Engineer: The starting design is an antibody Fv against L-rhamnose mutarotase from Streptomycetaceae.

Starting design: VH: QVQLVESGGGVVQPGRSLRLSCAASGFEVSENFMHWVRQAPGKGLEWVAVINPGGDETYSVDSVKGRFTISRDNSKNTLFLQMNSLRAEDTAVYYCAKEIFFLIPGGRLTVWGQGTTVTVSS VL: QSVLTQPPSVSAAPGQKVTISCSGSSSISSSAVVSWYQQLPGTAPKLLIYDNKWRPSGIPDRFSGSKSGTSTTLGITGLQTGDEADYYCGTKLPNNLVNVFGGGTKLTVL

Target: MRVALHTKVRADRVAEYEAAHREVPEELTAAIRAAGVTEWTIWRSGTDLFHLLDVADYPAMIAELEKLPVNTAWQARMAGLLDVAHDYSADGADASLPVVWEL

Predicted starting complex, target first:
């Protein structure tokens, strides 16, 4: 299945966010693949981040990764870099992106 | 294996203080958003407070601002709620809860303790 | 005051289907994700549905969630007497980390 997400990076943390993703721990990427993810791409425009995941089972991936210390440490780091308090409604935006059209 | 256990509830008089504890096992409180949620007798759930993984950002419901403080001790893997100037309307079962954070802000409270009861009466 | 409105009660016979609505005010956008919680009598709440539609591991597929605009629905098919509980929707409000729950819906299985 494909899952699309919209996250926001804090305006003063863009460079740190990109630097972190150049050095994703090998243990984490191995765990992501083992959890059934075959593709994961993140695009950035300003502070907007767009994710596309190709994953066998999204809830199962979440359940598997959340048990692993390497993932929980990474997500805690992301919580400090992301604007987790962003008001998506102000822009008419979504964090969990619906499909509009599919070829 | 993941567990939360609250303690420190009791019967207290209005205006007194009480400190609740929530011992965590199977995960690190320092890597998770942690919450307090309460439920008055016969009433619904009311969110009370949250602390972020960094421990530097806390938020609480307006009815307890200035009176309640969420905190933690990472060396003991324990969450706290300091409750000052208690009122009769603070009578409730108090739960601690762990959020699953995965990129988007969801408020997904996946692990709950069994609660500790606070009764405020004269 | 709750910004999420739920019916106070619903009831149905075993084997039937029920739906429980959770309606937001106009201030809750279509991007606000909603979670659903089950609270069995005398127990702590349990997460049933997150991000409008996803089931945590261990939640049977007879529980489902959907969202249209500011309105969200929990569906329960194949109703069992063990499903008799209080059900709450919850969301994170815009602009902050503040959370809110609906007033709760008591499900009676007759």
């Amino acid at each position: 299945m494909r899952v699309a997400l919209h996250t926001k990076v804090r305006a003063d943390r863009v460079a740190e966010y990109e630097a972190a993703h150049r050095e994703v721990p090998e243990e984490l990427t191995a765990a992501i693949r083992a959890a059934g993810v075959t593709e994961w791409t993140i695009w950035r425009s300003g502070t907007d981040l767009f994710h596309l995941l190709d994953v066998a089972d999204y809830p199962a991936m979440i359940a598997e990764l959340e048990k692993l210390p390497v993932n929980t440490a990474w997500q805690a780091r992301m919580a400090g870099l992301l604007d987790v308090a962003h008001d998506y409604s102000a822009d008419g935006a979504d964090a969990s992106l619906p499909v509009v059209w599919e070829l | 294996q993941v567990q939360l256990v609250e303690s420190g509830g009791g019967v207290v008089q209005p205006g007194r203080s009480l400190r609740l504890s929530c011992a965590a096992s199977g995960f690190e409180v320092s890597e998770n958003f942690m919450h307090w949620v309460r439920q008055a007798p016969g009433k619904g759930l009311e969110w009370v407070a949250v602390i972020n993984p960094g421990g530097d950002e806390t938020y609480s419901v307006d009815s307890v601002k200035g009176r309640f403080t969420i905190s933690r001790d990472n060396s003991k893997n324990t969450l706290f709620l300091q409750m000052n100037s208690l009122r009769a309307e603070d009578t409730a079962v108090y739960y601690c809860a762990k959020e699953i954070f995965f990129l988007i802000p969801g408020g997904r409270l996946t692990v709950w303790g069994q609660g500790t009861t606070v009764t405020v009466s004269s | 005051q709750s910004v999420l409105t739920q019916p106070p009660s619903v009831s149905a016979a075993p084997g039937q289907k029920v739906t429980i609505s959770c309606s937001g005010s106009s201030s809750i956008s279509s991007s606000a994700v909603v979670s659903w919680y089950q609270q069995l009598p005398g127990t702590a709440p349990k997460l049933l549905i997150y991000d409008n539609k996803w089931r945590p591991s261990g939640i049977p597929d007879r529980f489902s969630g959907s969202k249209s605009g500011t309105s969200t629905t929990l569906g329960i098919t194949g109703l069992q007497t063990g499903d008799e509980a209080d059900y709450y929707c919850g969301t994170k409000l815009p602009n902050n980390l503040v959370n809110v729950f609906g007033g709760g819906t008591k499900l009676t299985v007759l």

Numbering runs sequentially along each chain. How does the antibody sit?

Analyst: Heavy CDR3 forms the center. Heavy Phe102 rests among target Trp40, Met61, Ile62, Leu65 and Gln75, flanked by heavy Phe101, Leu103 and Ile104. Heavy Glu57 and Lys98 form salt bridges with target Arg10 and Glu66, respectively, and all three light CDRs make contact. Nothing here comes from an assay; the structures and all effects on binding are a model's predictions.

Engineer: What does the first trial, light Pro56Tyr, do?

Analyst: Predicted affinity rises, making this the current lead. The CDR2 proline has no lasting contact, whereas tyrosine hydrogen-bonds to target Glu66. Its length and hydroxyl probably let it reach a carboxylate that proline cannot use.

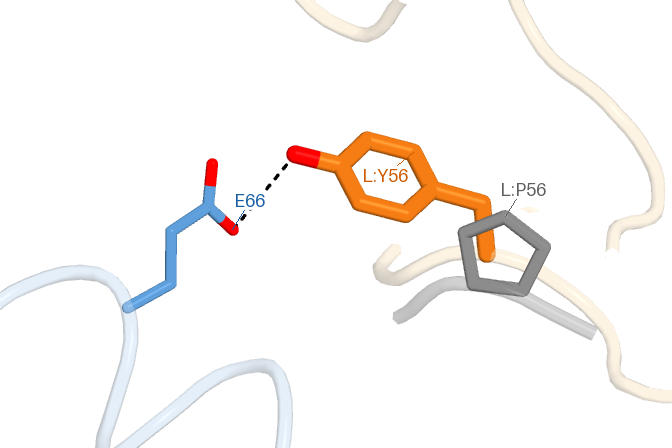
Light Pro56Tyr beside target Glu66, with the old side chain gray, the new one orange and target residues blue. Here and below, any dashes link polar atoms that lie close in one sampled model; the text goes by what most predictions agree on, which may be fewer bonds.

Engineer: How about heavy Glu31Arg with heavy Phe101Glu?

Analyst: That scores far below the current lead. Arginine keeps the contacts with target Thr72 and Ala73 and adds a hydrogen bond to the Pro69 backbone. But where heavy Phe101 covers target Gln75, Ala79 and Val84, glutamate only grazes Gln75, and neighboring heavy Phe102 trades target Leu65 and Gln75 for Tyr58. A charge facing a largely nonpolar patch is a plausible cost, though the swaps aren't separated.

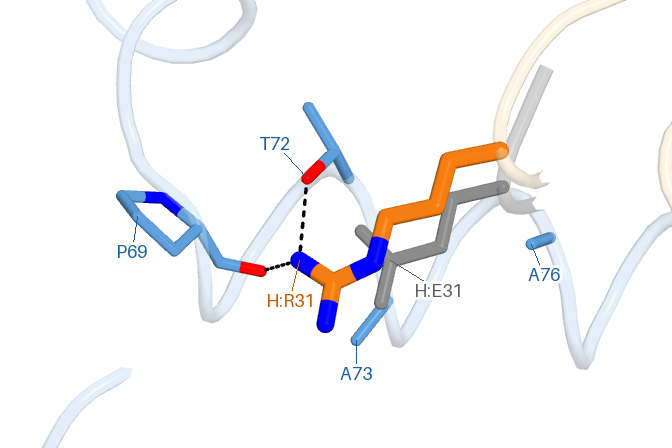
Heavy Glu31Arg with target Pro69, Thr72, Ala73 and Ala76.

Engineer: And heavy Phe102Tyr with light Ser31Arg?

Analyst: The pair is expected to hurt. Tyrosine meets the same residues as phenylalanine, while arginine preserves serine's hydrogen bond to the target Ala93 backbone and adds a salt bridge with Asp94. Apart from heavy Leu103 leaving target His51, the contacts offer little explanation. The added hydroxyl may be unwelcome in mostly hydrophobic surroundings.

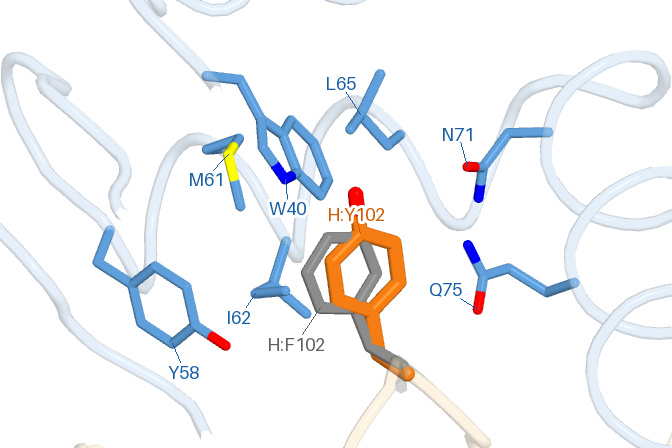
Heavy Phe102Tyr among target Trp40, Met61, Ile62, Leu65 and Gln75.

Engineer: What happens with heavy Ile104Trp and heavy Pro105Leu?

Analyst: Predicted affinity falls. Isoleucine touches target Leu5 and Ala95; tryptophan instead reaches Thr7, Trp40, His51, Met78 and Leu82. Leucine exchanges proline's contact with target Val84 for Leu5 and Ser96. The antibody shifts, gaining contacts around target Tyr58 but losing the heavy Leu103 backbone hydrogen bond to target Gln75. Extra bulk and the loss of proline's rigidity may together unseat the loop.

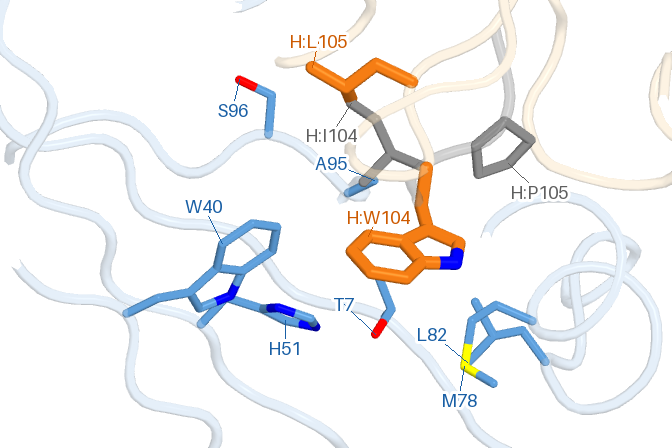
Heavy Ile104Trp and Pro105Leu with target Thr7, Trp40, His51, Met78, Leu82, Ala95 and Ser96.

Engineer: Take heavy Pro53Asp with light Ser31Val.

Analyst: This trial scores far below the current lead. Proline lies against target Ala76 and Ala79, and aspartate keeps only Ala76. Valine, lacking a hydroxyl, loses serine's hydrogen bond to target Ala93 and its contact with Asp94. The salt bridge from heavy Glu57 to target Arg10 also goes, so the damage could come from either chain.

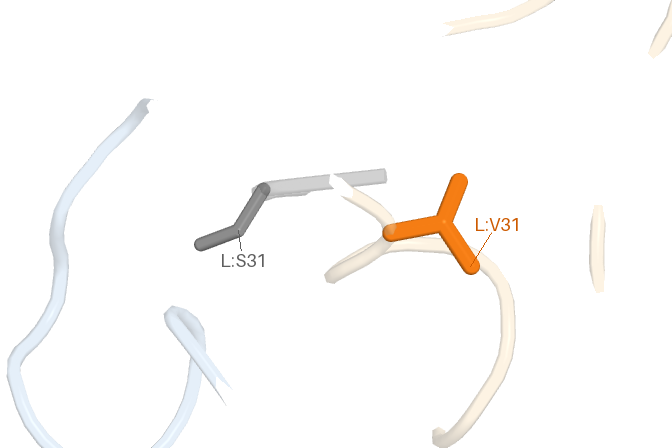
Light Ser31Val, with the old binder laid onto the new pose and no target residue near enough to draw.

Engineer: What about light Ser30Lys with light Asn95Gly?

Analyst: They are expected to help, and both join the current lead. The contacts don't show why. Lysine, like serine, only brushes the target near Asp94. Glycine gives up asparagine's hydrogen bond to target Asp87 and lightly touches Ala85, His86 and Asp87. Its flexibility might ease light CDR3 into place, but neither swap can be credited alone.

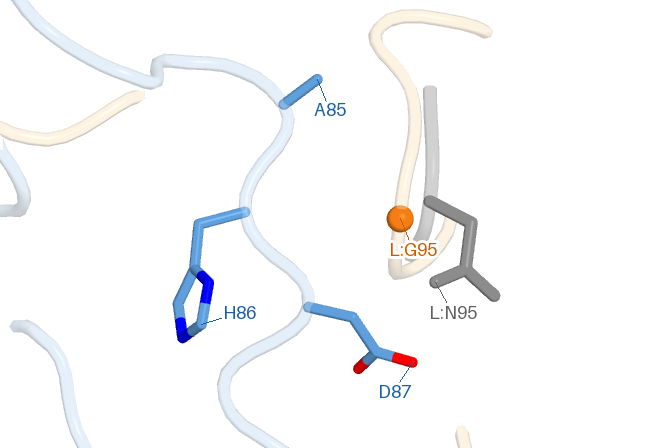
Light Asn95Gly beside target Ala85, His86 and Asp87.

Engineer: Then light Ser57Val with light Gly95Gln?

Analyst: Predicted affinity holds about level, so neither is kept. Valine firms up a faint contact with target Ala63, and glutamine does likewise with Asp87. Meanwhile light Tyr56 loses its hydrogen bond to target Glu66, and heavy Leu103 leaves target His51. The gains and losses may cancel.

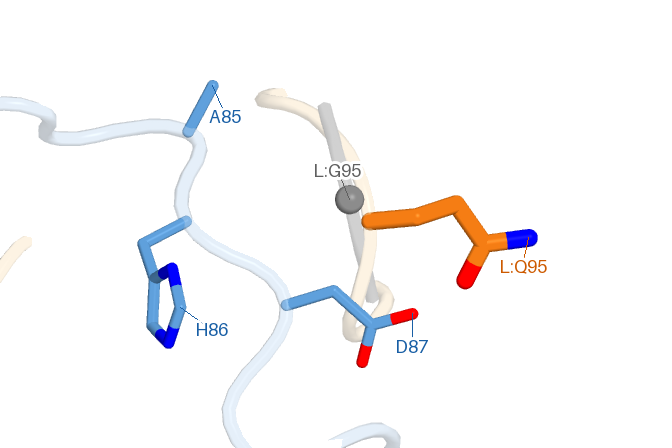
Light Gly95Gln beside target Ala85, His86 and Asp87.

Engineer: How does light Ile28Val fare?

Analyst: It scores alongside the current lead and isn't adopted. Neither side chain holds a contact with the target, which probably explains why trimming a carbon matters little, even though heavy Glu31 slips off target Thr72.

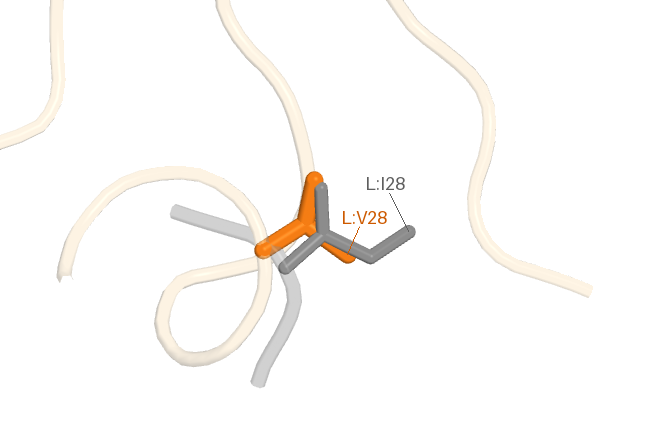
Light Ile28Val, with no target residue near enough to draw.

Engineer: And light Tyr50Pro?

Analyst: Predicted affinity falls steeply. This framework tyrosine merely skims target Pro59 and Ile62, and proline has no stable contact. The heavy Leu103 backbone also loses its hydrogen bond to target Gln75. That suggests indirect harm: proline restricts the backbone and removes a ring that may support heavy CDR3.

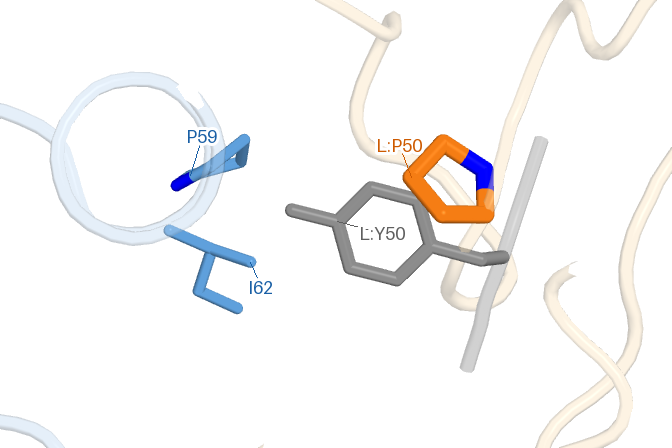
Light Tyr50Pro near target Pro59 and Ile62.

Engineer: What do heavy Phe33Ser and light Leu97Arg do together?

Analyst: They are expected to hurt. Serine loses the ring's contact with target Ala79, and heavy Pro53 leaves that residue too. Leucine sits against target Val84 and Ala85; arginine keeps Val84 but brings a positive charge close to target Arg10. Lost nonpolar cover and repulsion could both contribute.

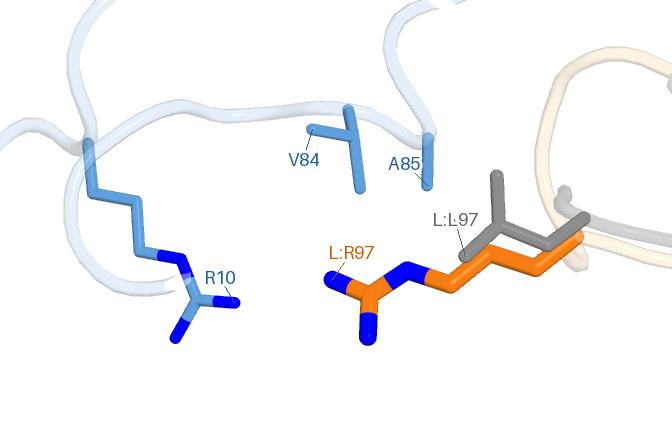
Light Leu97Arg with target Arg10, Val84 and Ala85.

Engineer: How about heavy Ile100Leu with light Val33Leu?

Analyst: This scores above the current lead, and both swaps carry forward. Heavy Leu100 retains isoleucine's contact with target Glu66 and adds Ile62. Light Leu33 just reaches target Ala95 and Ser96, where valine has no steady partner. Heavy Leu103 also exchanges target His51 for Gln75 and Met78, and light Tyr56 settles against target Glu66. The pair appears to refine the fit while staying hydrophobic.

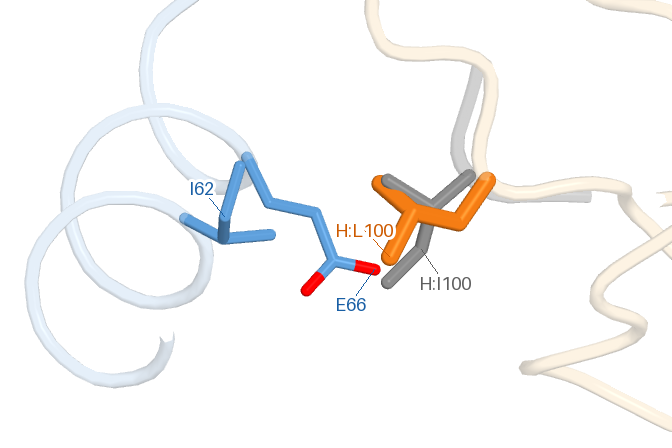
Heavy Ile100Leu beside target Ile62 and Glu66.

Engineer: What comes of heavy Asn32Thr?

Analyst: It is expected to make little difference, and asparagine stays. Threonine drops a marginal contact with target Thr72, while heavy Glu31 picks up a hydrogen bond there. Light Tyr56 sits less snugly on target Glu66. These look like minor, offsetting adjustments.

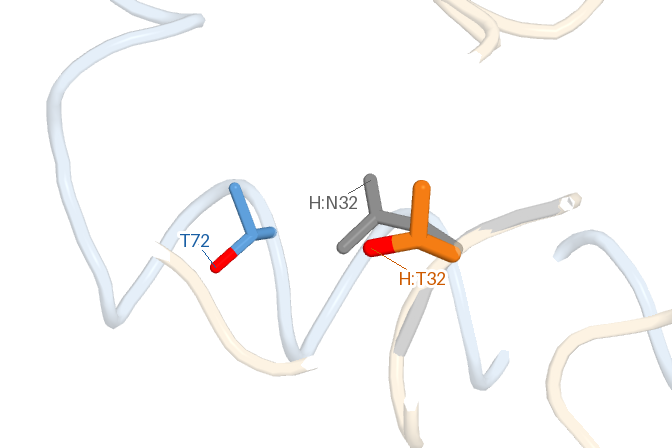
Heavy Asn32Thr near target Thr72.

Engineer: And heavy Glu31Asp?

Analyst: Predicted affinity is essentially unchanged, so the current lead stands. Glutamate lies against target Ala73 and Ala76, and the shorter aspartate against Thr72. Neither forms a salt bridge, so one modest contact seems to serve as well as another.

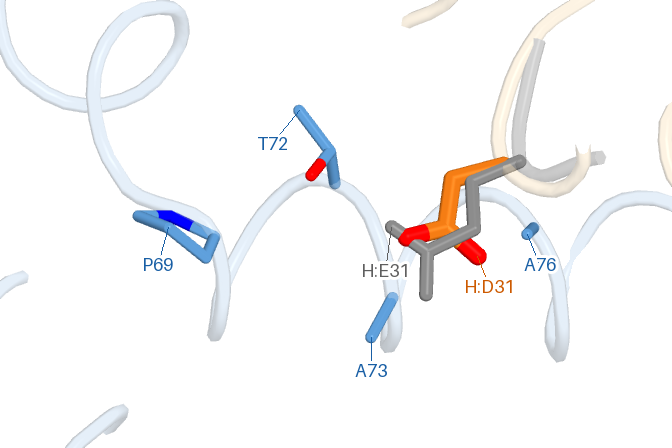
Heavy Glu31Asp with target Pro69, Thr72, Ala73 and Ala76.

Engineer: What about heavy Phe101Glu with heavy Ile104Tyr?

Analyst: That is expected to hurt badly. Glutamate keeps target Gln75 but loses Ala79 and Val84. Tyrosine retains target Ala95 and trades Leu5 for Thr7 and Tyr88, while heavy Leu103 loses its packing against target Gln75 and Met78. Both trials containing heavy Phe101Glu fare very poorly, which points toward a need for nonpolar bulk there, although that swap never appears alone.

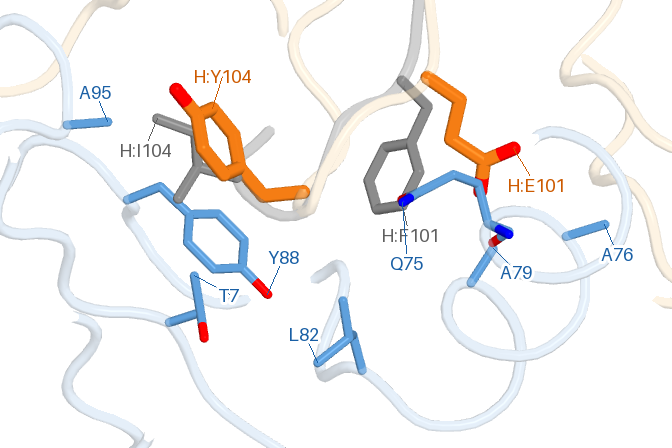
Heavy Ile104Tyr and Phe101Glu with target Thr7, Gln75, Ala79, Tyr88 and Ala95.

Engineer: Take heavy Leu103Lys with light Ser27Thr.

Analyst: Predicted affinity falls sharply. Lysine keeps target Trp40 and the backbone hydrogen bond to Gln75, but lacks leucine's close fit against Gln75 and Met78. Threonine loses the backbone hydrogen bond that serine makes to target Ser89, and light Ser31 loses its bond to target Ala93. Burying a charge and loosening light CDR1 are both plausible causes.

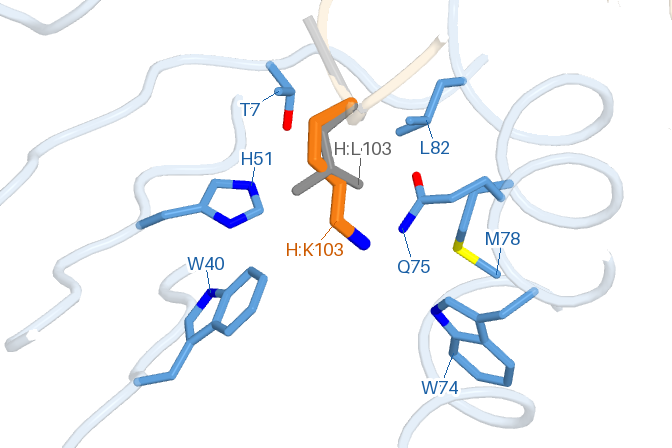
Heavy Leu103Lys among target Trp40, His51, Trp74, Gln75 and Met78.

Engineer: How does heavy Glu31Gln do?

Analyst: It scores about even with the current lead and is left out. Glutamine keeps target Ala73 and lets go of Ala76, while light Lys92 gains a hydrogen bond to the target Val84 backbone. The negative charge seems dispensable.

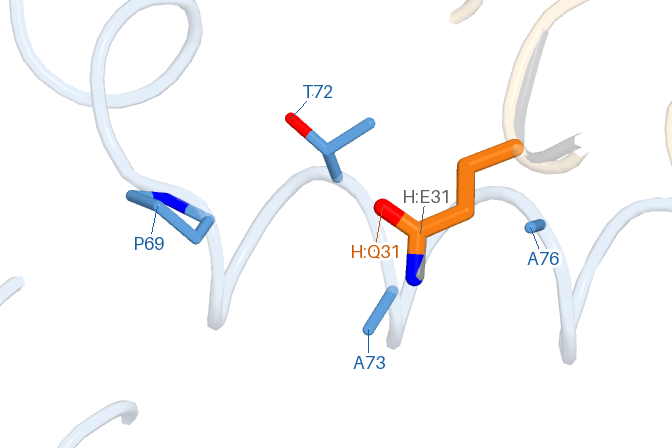
Heavy Glu31Gln with target Pro69, Thr72, Ala73 and Ala76.

Engineer: And heavy Glu31Tyr with light Asn96Ser?

Analyst: Predicted affinity hardly moves, and neither is kept. Tyrosine adds target Thr72 to glutamate's Ala73 and Ala76. Serine preserves asparagine's hydrogen bond to target Ala85, which runs between backbones. Elsewhere, heavy Thr110 gains a hydrogen bond to target Glu66, perhaps offset by reduced packing from heavy Leu103 and light Tyr56.

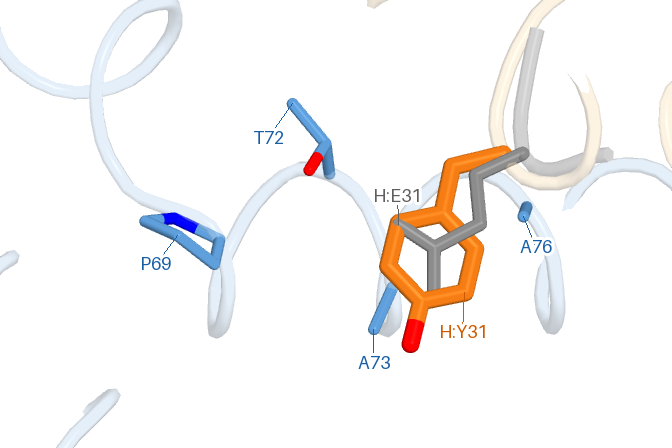
Heavy Glu31Tyr with target Pro69, Thr72, Ala73 and Ala76.

Engineer: Which design comes out best overall?

Analyst: The one carrying heavy Ile100Leu and light Ser30Lys, Val33Leu, Pro56Tyr and Asn95Gly. It scores far above the start, and its interface is predicted with confidence.

Final design: VH: QVQLVESGGGVVQPGRSLRLSCAASGFEVSENFMHWVRQAPGKGLEWVAVINPGGDETYSVDSVKGRFTISRDNSKNTLFLQMNSLRAEDTAVYYCAKELFFLIPGGRLTVWGQGTTVTVSS VL: QSVLTQPPSVSAAPGQKVTISCSGSSSISKSALVSWYQQLPGTAPKLLIYDNKWRYSGIPDRFSGSKSGTSTTLGITGLQTGDEADYYCGTKLPGNLVNVFGGGTKLTVL

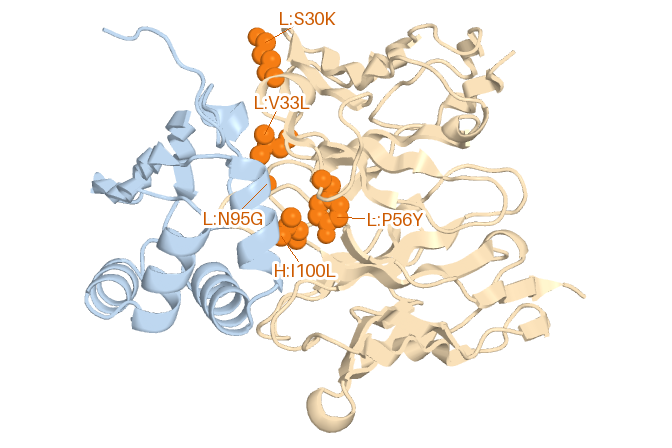
The whole final complex, with the target pale blue, the binder pale orange and side chains that differ from the start as orange spheres.

Engineer: So what does this target want from a binder?

Analyst: The predictions favor a hydrophobic heavy CDR3: Leu100 against target Ile62, Phe101 over target Ala79 and Val84, Phe102 and Leu103 around target Trp40, Ile104 by target Leu5, and Pro105 on target Val84. Heavy Phe33, heavy Pro53 and light Leu97 extend that nonpolar cover.

Around it, they favor polar partners: light Tyr56 and heavy Lys98 for target Glu66, heavy Glu57 for target Arg10, and a small hydrogen-bond donor like light Ser31 for the target Ala93 backbone. Light Gly95 and Asn96 meet target Ala85 backbone to backbone. Heavy position 31 accepts varied side chains with no clear gain.

They disfavor charge at heavy 101 or 103, a hydroxyl on heavy Phe102, extra bulk at heavy 104 and 105, and a positive charge beside target Arg10, though all of those lessons rest on paired swaps. The clearest single warning is proline in place of light Tyr50, a framework residue that hardly meets the target.